# Reading an antibody interface around an exposed tryptophan

W119 is the landmark of this site: a broad aromatic side chain on a strand of the target, with the acidic residues D122, D123 and D125 in the loop just beyond it. The target is a PLAT domain-containing protein from Spirurina.

Target sequence: MVKSPYFGLGIIDCAYSVVVRTSNKENAGTTANIFVQLTDVEGMQTDKVRLKCSISHRKKFQRGHSDLFLLIEQNPLSKLKSLEVWHEKKGDCKPWLLHSVYIIEHMHHILYQFPCHKWLGDDPDDLVIFSFAKKIMLLRHKNQKD

The binder is an antibody Fv, numbered sequentially along each chain. In the starting model, heavy R32 packs against W119 and pairs with D122, heavy Y54 covers W119, L97 and H117, and heavy R98 pairs with D123. The light chain sits over K81, E84, L127, I129 and S131.

Starting sequence: VH: QVQLQQSGPGLVKPSGTLSLTCAVSGASVSGRHDWSWVRQSPGRGLEWIGGIDYDGTIYYSPSLKSRVTMSVDQPKNQFSLHLTSVTAADTAVYYCARATSPGLYWGQGTLVTVSS VL: DIQLTQSPSSLSVSVGDRVTITCRASQAVGVLIAWYQQKPGKAPKLLLYAASRRQSGVPSRFSGSGSGTDFTLTISSLQPEDFATYYCQHNDDVSFFGGGTKVEIK

The predicted pose of the binder on its target:
Amino acid sequence: MVKSPYFGLGIIDCAYSVVVRTSNKENAGTTANIFVQLTDVEGMQTDKVRLKCSISHRKKFQRGHSDLFLLIEQNPLSKLKSLEVWHEKKGDCKPWLLHSVYIIEHMHHILYQFPCHKWLGDDPDDLVIFSFAKKIMLLRHKNQKD
Amino acid sequence: QVQLQQSGPGLVKPSGTLSLTCAVSGASVSGRHDWSWVRQSPGRGLEWIGGIDYDGTIYYSPSLKSRVTMSVDQPKNQFSLHLTSVTAADTAVYYCARATSPGLYWGQGTLVTVSS
Amino acid sequence: DIQLTQSPSSLSVSVGDRVTITCRASQAVGVLIAWYQQKPGKAPKLLLYAASRRQSGVPSRFSGSGSGTDFTLTISSLQPEDFATYYCQHNDDVSFFGGGTKVEIK
Repeated sequence: MVKSPYFGLGIIDCAYSVVVRTSNKENAGTTANIFVQLTDVEGMQTDKVRLKCSISHRKKFQRGHSDLFLLIEQNPLSKLKSLEVWHEKKGDCKPWLLHSVYIIEHMHHILYQFPCHKWLGDDPDDLVIFSFAKKIMLLRHKNQKD
Repeated sequence: QVQLQQSGPGLVKPSGTLSLTCAVSGASVSGRHDWSWVRQSPGRGLEWIGGIDYDGTIYYSPSLKSRVTMSVDQPKNQFSLHLTSVTAADTAVYYCARATSPGLYWGQGTLVTVSS
Repeated sequence: DIQLTQSPSSLSVSVGDRVTITCRASQAVGVLIAWYQQKPGKAPKLLLYAASRRQSGVPSRFSGSGSGTDFTLTISSLQPEDFATYYCQHNDDVSFFGGGTKVEIK
């Protein structure tokens, strides 16, 4: 089990967390519903989880912000295969310029980085898919001291 | 709805320059979409030529990089392909496309024949 | 450079047959494989993406599987409108296509 500052909150034990970075570009942010779902190599999935409560910012998905979300009530999966990220329009929600996504796998102390740099939300229920087989595990070579 | 309409000459002489244009409707060519060119020939099948992302960054196929140029014309809402020093091996159907994370949404295609 | 090798290059089959087409990548590509259907005189049409996801409007008889280097497209019961050429694609900063598989009658 990996200890992190977020486990130190003492309220929730989560298998996964997600960090979502919105690009620092004019009009990049959104008020749309954003969902994520993880799938493992055996085909087991998390729920399609709505990213509701950013731990890092009061308002989520603003330009230039990195928003941290805990994927509560999600059972650990086996080896991760894919991550899907959706932009769901409601009313006049704006398209979203997604810079990157990070997945924290708490049990194994692994951080996965997924660069994106794509607009979502010009099509209904627009999405992007990331494959864990091709993505860089962000194990910093530099001294990662707190 | 984003639609693509291709135009350009269907016949090019050897050693000349192949030039094609793709007109975009239903969205800005310089807005939030990515664009691509692909060609198809009996000898090579489908071959990606290059892409233009929403911020103007251009990527070229390594095999064609020395002869290919792509550009965006914002006033006309078009993007274009230029391939220099053409030979018979460049005879193909050329497609423009809107590139998305799932895949490509293709224009109607333009047959370009390289012949004397 | 990534090479995608499709097999077979052509199939002669009957309506109702189960069809399996393979795509092998020269390097691991994760699940980042799309499949296209192309009918004569028309542009390719996106059929499957992320190895196994169906594009909107694609019939359930089309399915895909695979991860890493080996991928398959399966048509569970071929219909008359399914006679076409099928291509796999890997998309990254640059794109690569398979050589195609022509599915034809008989």

Every structure and every binding effect here is computed, not measured, so each outcome is a forecast.

## 1. Light D92E

Light D92, in CDR-L3, comes only marginally near the target's K134. The swap to glutamate keeps the negative charge and lengthens the side chain.

It is predicted to be harmless, with no real change, and the parent sequence stays as it was. In the model, E92 packs against K134 and forms a salt bridge with it. The new pair brings no visible benefit, perhaps because an ion pair in a loop at the edge of a site is often offset by the cost of stripping water from both charges.

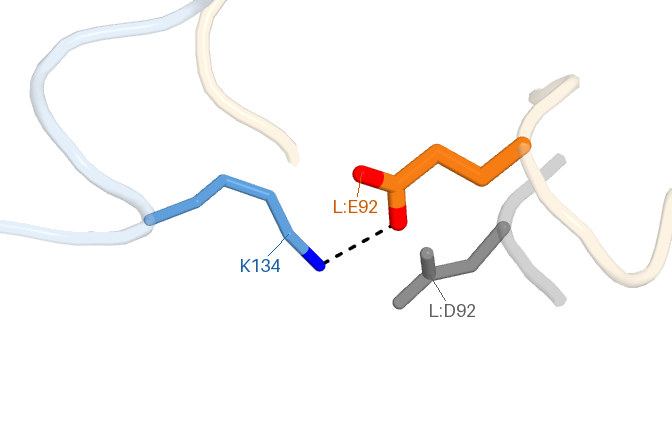
Light D92E beside target K134, with the old side chain in gray, the new one in orange and the target in blue. Throughout, dashed lines are the polar contacts of just the one model drawn; the text follows the consensus of the predictions, so the two can differ.

## 2. Heavy S101N

Heavy S101, in CDR-H3, packs on the target's V128 and makes no hydrogen bond there. Asparagine is larger and carries an amide.

The swap outperforms the parent sequence in silico, and N101 is carried forward. N101 still packs on V128, and its side chain now hydrogen-bonds to both D126 and the backbone of W119. The likely reason is that the amide offers more polar reach than a serine hydroxyl, though the whole pose also shifts, which blurs the comparison.

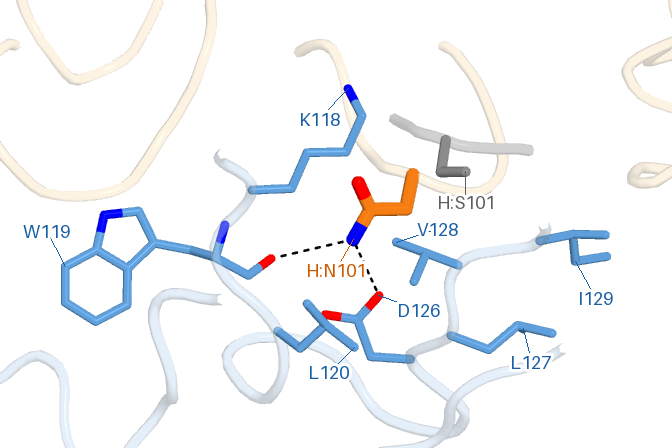
Heavy S101N among target residues W119, D126 and V128.

## 3. Heavy Y54H

Heavy Y54, in CDR-H2, packs on the target's L97, H117 and W119, and its side chain hydrogen-bonds to the backbone of H117. Histidine is a smaller ring, also polar.

This step is predicted to be harmless, level with the parent sequence, which keeps Y54. H54 holds its packing on L97 and W119 and the hydrogen bond to H117, losing only the packing on H117. Aromatic and polar character are both preserved, which probably explains the tie.

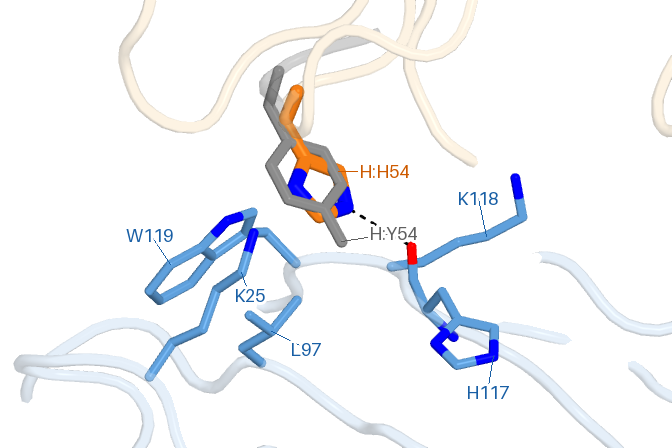
Heavy Y54H beside target residues L97, H117 and W119.

## 4. Light V29I and light L32P

Both residues lie in CDR-L1. V29 has no steady contact with the target, and L32 only grazes I129. Each swap exchanges one nonpolar side chain for another.

Together they are predicted to be harmless, and neither is carried forward. I29 still touches nothing steadily, while P32 now packs on I129. One modest nonpolar contact at the margin seems too little to matter.

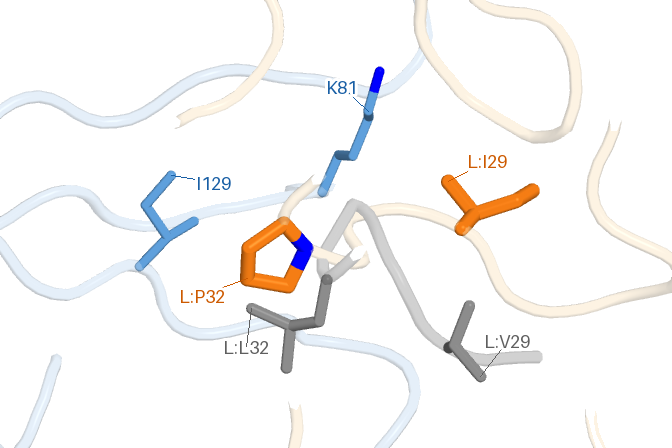
Light V29I and light L32P near target residues K81 and I129.

## 5. Heavy Y54V and light Y49H

Heavy Y54 has the contacts described above. Light Y49, a framework residue beside CDR-L2, packs on the target's L127. Here valine replaces the first and histidine the second.

The pair underperforms the parent sequence by a wide margin in silico and is dropped. V54 merely skims H117 and W119, while H49 still packs on L127. Heavy R32 loses its packing on D122; new contacts from heavy D34 to K118 and light S56 to D125 do not compensate. The likelier culprit is V54, too small and nonpolar to replace tyrosine, but the two swaps are not separated.

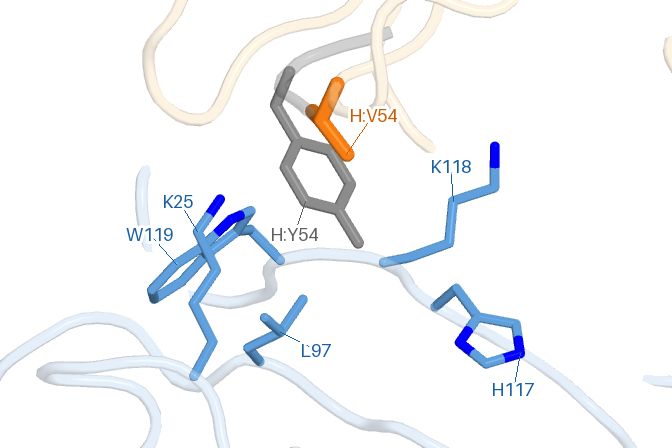
Heavy Y54V beside target residues L97, H117 and W119.

## 6. Heavy P102K and light G30N

Heavy P102, in CDR-H3, scarcely meets the target's D126. Light G30, in CDR-L1, has a similarly faint contact with S131. Lysine and asparagine take their places.

The pair is predicted to be helpful, and both K102 and N30 join the parent sequence. The K102 side chain hydrogen-bonds to the backbone of P124, and N30 packs on S131 and hydrogen-bonds to it. Two polar side chains now reach a polar rim where little was touching before, a plausible reason, though the credit cannot be divided.

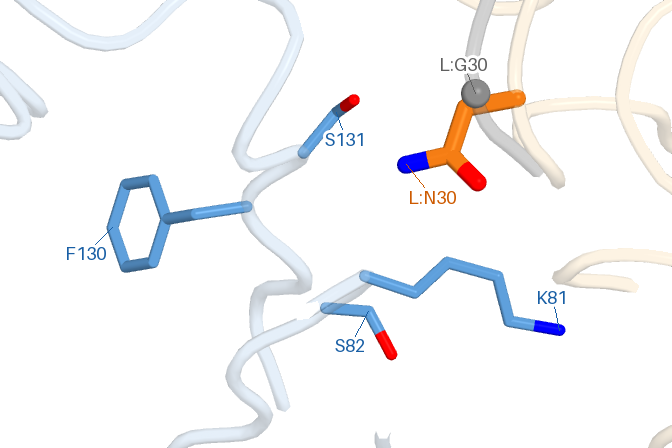
Light G30N near target residues K81 and S131.

## 7. Heavy Y54D and light Y49R

The same two tyrosines change again: heavy Y54, over L97, H117 and W119, becomes aspartate, and light Y49, on L127, becomes arginine.

The result is far worse than the parent sequence in silico, and both swaps are discarded. The model finds no trustworthy placement for either new side chain, so there are no contacts to interpret. Putting charges where aromatic rings met largely nonpolar surface is a reasonable suspect, with the blame shared.

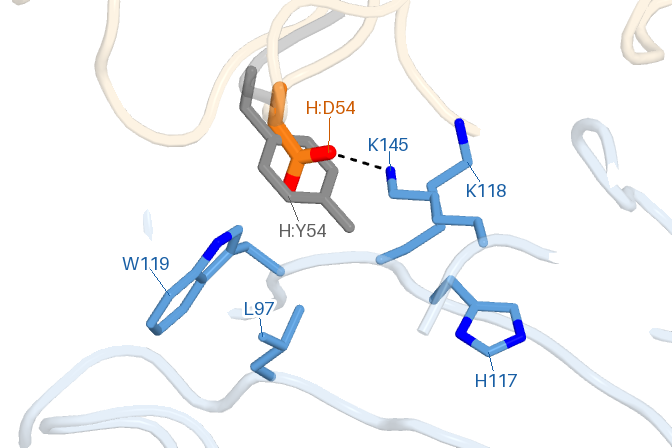
Heavy Y54D beside target residues L97, H117 and W119.

## 8. Heavy Y105I

Heavy Y105, near the end of CDR-H3, has no steady contact with the target. Isoleucine removes its ring and hydroxyl.

The swap outperforms the parent sequence in silico, and I105 is carried forward. It touches the target no more than Y105 did, so the contacts do not explain the gain. An indirect effect within the antibody is possible, but the model does not show one.

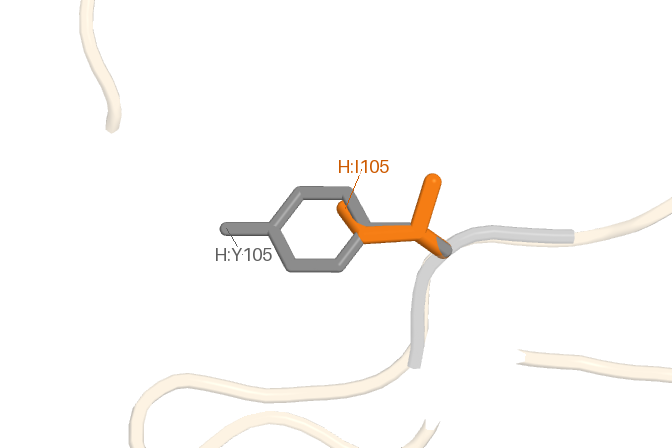
Heavy Y105I, with no target residue close enough to be drawn.

## 9. Heavy R98N and heavy K102Y

Both positions are in CDR-H3. R98 forms a salt bridge with the target's D123; K102 packs on L127 and hydrogen-bonds to the backbone of P124. Asparagine and tyrosine replace them.

The double swap is predicted to be strongly harmful, and the parent sequence stands. N98 has no steady contact, and Y102 packs on D123 instead. Light N30 loses its hydrogen bond to the backbone of K81, and light Y49 its packing on L127, while light R53 moves onto L127. Removing two positive charges facing an acidic loop is the probable cause, without showing which matters more.

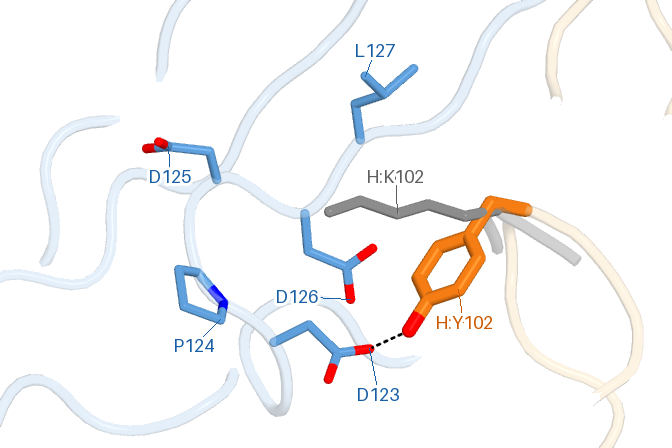
Heavy K102Y near target residues D123, P124 and L127.

## 10. Heavy N101M

Heavy N101 packs on the target's D126, and its side chain hydrogen-bonds to D126 and to the backbone of W119. Methionine is similar in reach but nonpolar.

Alone, this swap underperforms the parent sequence in silico, and N101 stays. M101 packs on K118, L120 and V128, yet both hydrogen bonds are gone. Light N30 also loses its bonds to K81 and S131, while light D93 gains a salt bridge with K118. Methionine cannot replace the amide's hydrogen bonds, and extra packing seems not to repay that loss.

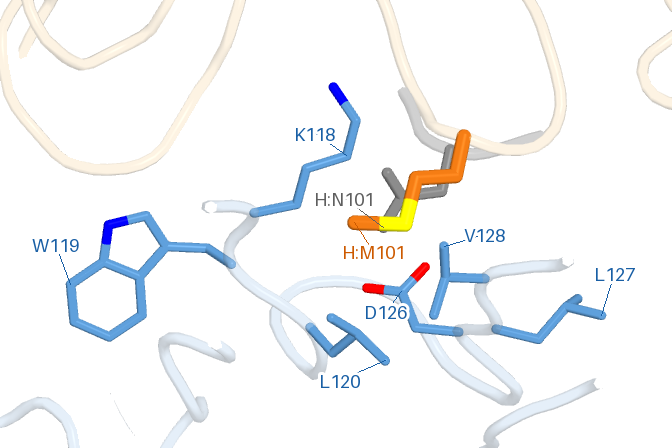
Heavy N101M among target residues K118, W119, L120, D126 and V128.

## 11. Heavy R32G

Heavy R32, in CDR-H1, packs on the target's P95, W119 and D122, and forms a salt bridge with D122. Glycine has no side chain.

The swap is predicted to be severely harmful, and R32 is retained. G32 only brushes H117 and W119, and the pose moves. Heavy Y54 loses L97 and its hydrogen bond to H117; heavy H33 trades D122 for W119, and heavy G31 and D34 pick up polar contacts with W119 and K118. Losing both the charge and the bulk of arginine is the simplest explanation.

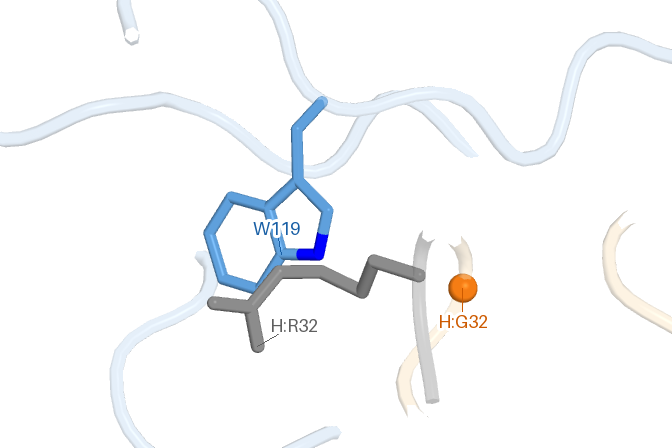
Heavy R32G near target W119, with the old binder laid onto the new pose.

## 12. Heavy R98I and light Y49W

Heavy R98 pairs with the target's D123, and light Y49 packs on L127. Isoleucine and tryptophan replace them.

Together they underperform the parent sequence in silico and are not kept. I98 makes no steady contact, whereas W49 still packs on L127. Light N30 loses its hydrogen bonds to K81 and S131. Since an aromatic ring remains at 49, the lost charge at 98 is the likelier reason, but the pairing leaves this unproven.

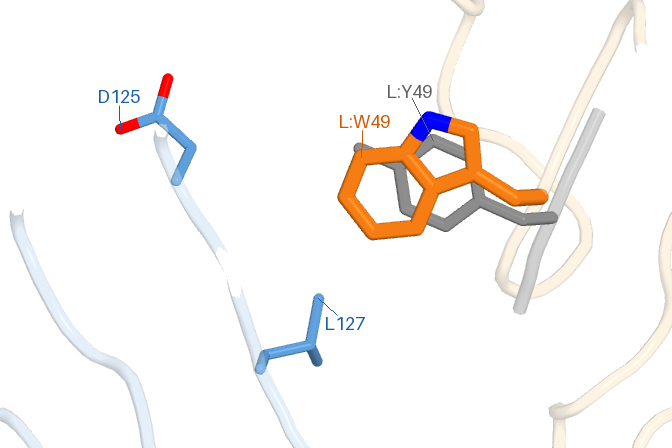
Light Y49W near target residues D125 and L127.

## 13. Heavy R32K and heavy N101S

Heavy R32 holds P95, W119 and D122; heavy N101 bonds to D126 and the backbone of W119. Lysine keeps the positive charge at 32, and serine restores the starting residue at 101.

The pair falls far below the parent sequence in silico, which remains unchanged. Neither new side chain has a reliable modelled position. Lysine lacks arginine's broad, flat head group, so charge alone may not suffice at 32, though the change at 101 clouds that reading.

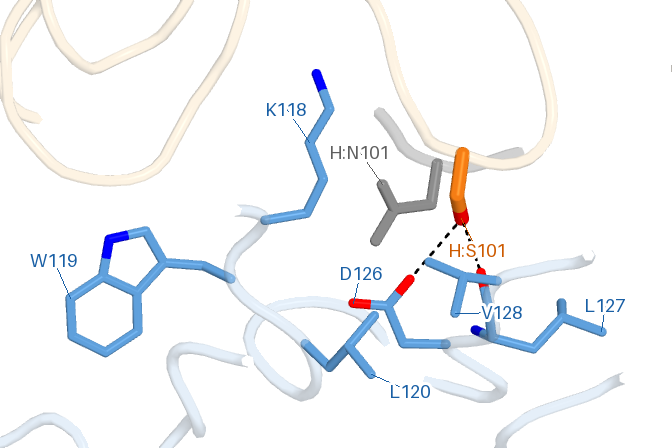
Heavy N101S among target residues W119, D126 and V128.

## 14. Heavy Y54I and heavy N101M

Heavy Y54 covers L97, H117 and W119, and heavy N101 bonds to D126 and W119. Isoleucine and methionine replace them.

The combination is predicted to be far more harmful than harmless, and neither swap is adopted. No dependable pose emerges for either residue. M101 alone gives a smaller loss, so I54, which lacks both ring and hydroxyl, probably adds damage of its own.

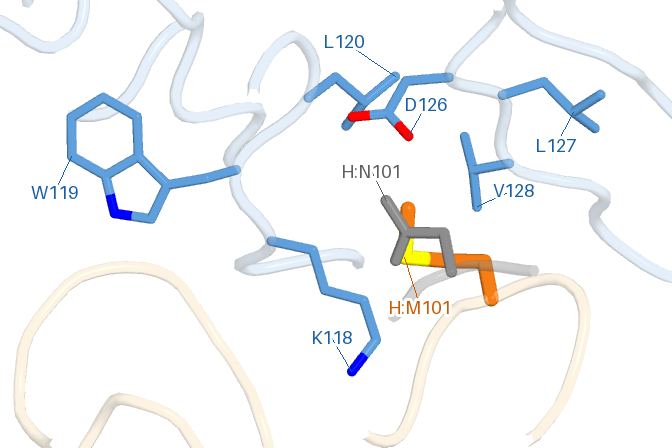
Heavy N101M among target residues W119, D126 and V128, in the design that also carries Y54I.

## The best design and what the target wants

The overall best is the parent sequence with heavy N101, K102 and I105 and light N30. It outperforms the starting design by a wide margin in silico.

Final sequence: VH: QVQLQQSGPGLVKPSGTLSLTCAVSGASVSGRHDWSWVRQSPGRGLEWIGGIDYDGTIYYSPSLKSRVTMSVDQPKNQFSLHLTSVTAADTAVYYCARATNKGLIWGQGTLVTVSS VL: DIQLTQSPSSLSVSVGDRVTITCRASQAVNVLIAWYQQKPGKAPKLLLYAASRRQSGVPSRFSGSGSGTDFTLTISSLQPEDFATYYCQHNDDVSFFGGGTKVEIK

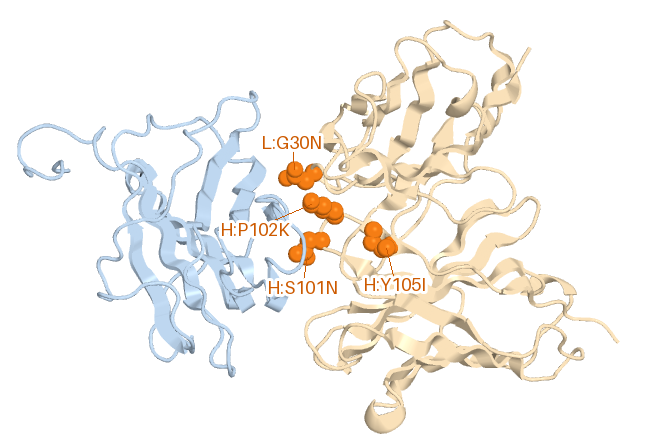
The whole final complex, with the target in pale blue, the binder in pale orange and the side chains that differ from the start as orange spheres.

The predictions favor a heavy chain that grips W119 and the acidic loop together. Position 32 wants arginine: glycine is strongly disfavored, and lysine fares badly in company with another swap. Position 54 wants a polar aromatic, tyrosine or histidine; valine, aspartate and isoleucine all appear in poor designs, each with a partner swap. Position 101 favors asparagine over serine or methionine, so hydrogen bonding there seems worth more than grease.

Arginine at 98 and lysine at 102 suit the acidic loop, though neither is tested alone. On the light chain, asparagine at 30 looks useful with the same caveat, and Y49 is best left in place, since its replacements were only tried alongside heavy-chain changes. Light 29, 32 and 92 tolerate the changes tried. Isoleucine at heavy 105 is favored for reasons the contacts do not reveal.

What to avoid is trimming the aromatic at 54, or removing positive charge opposite D122 and D123.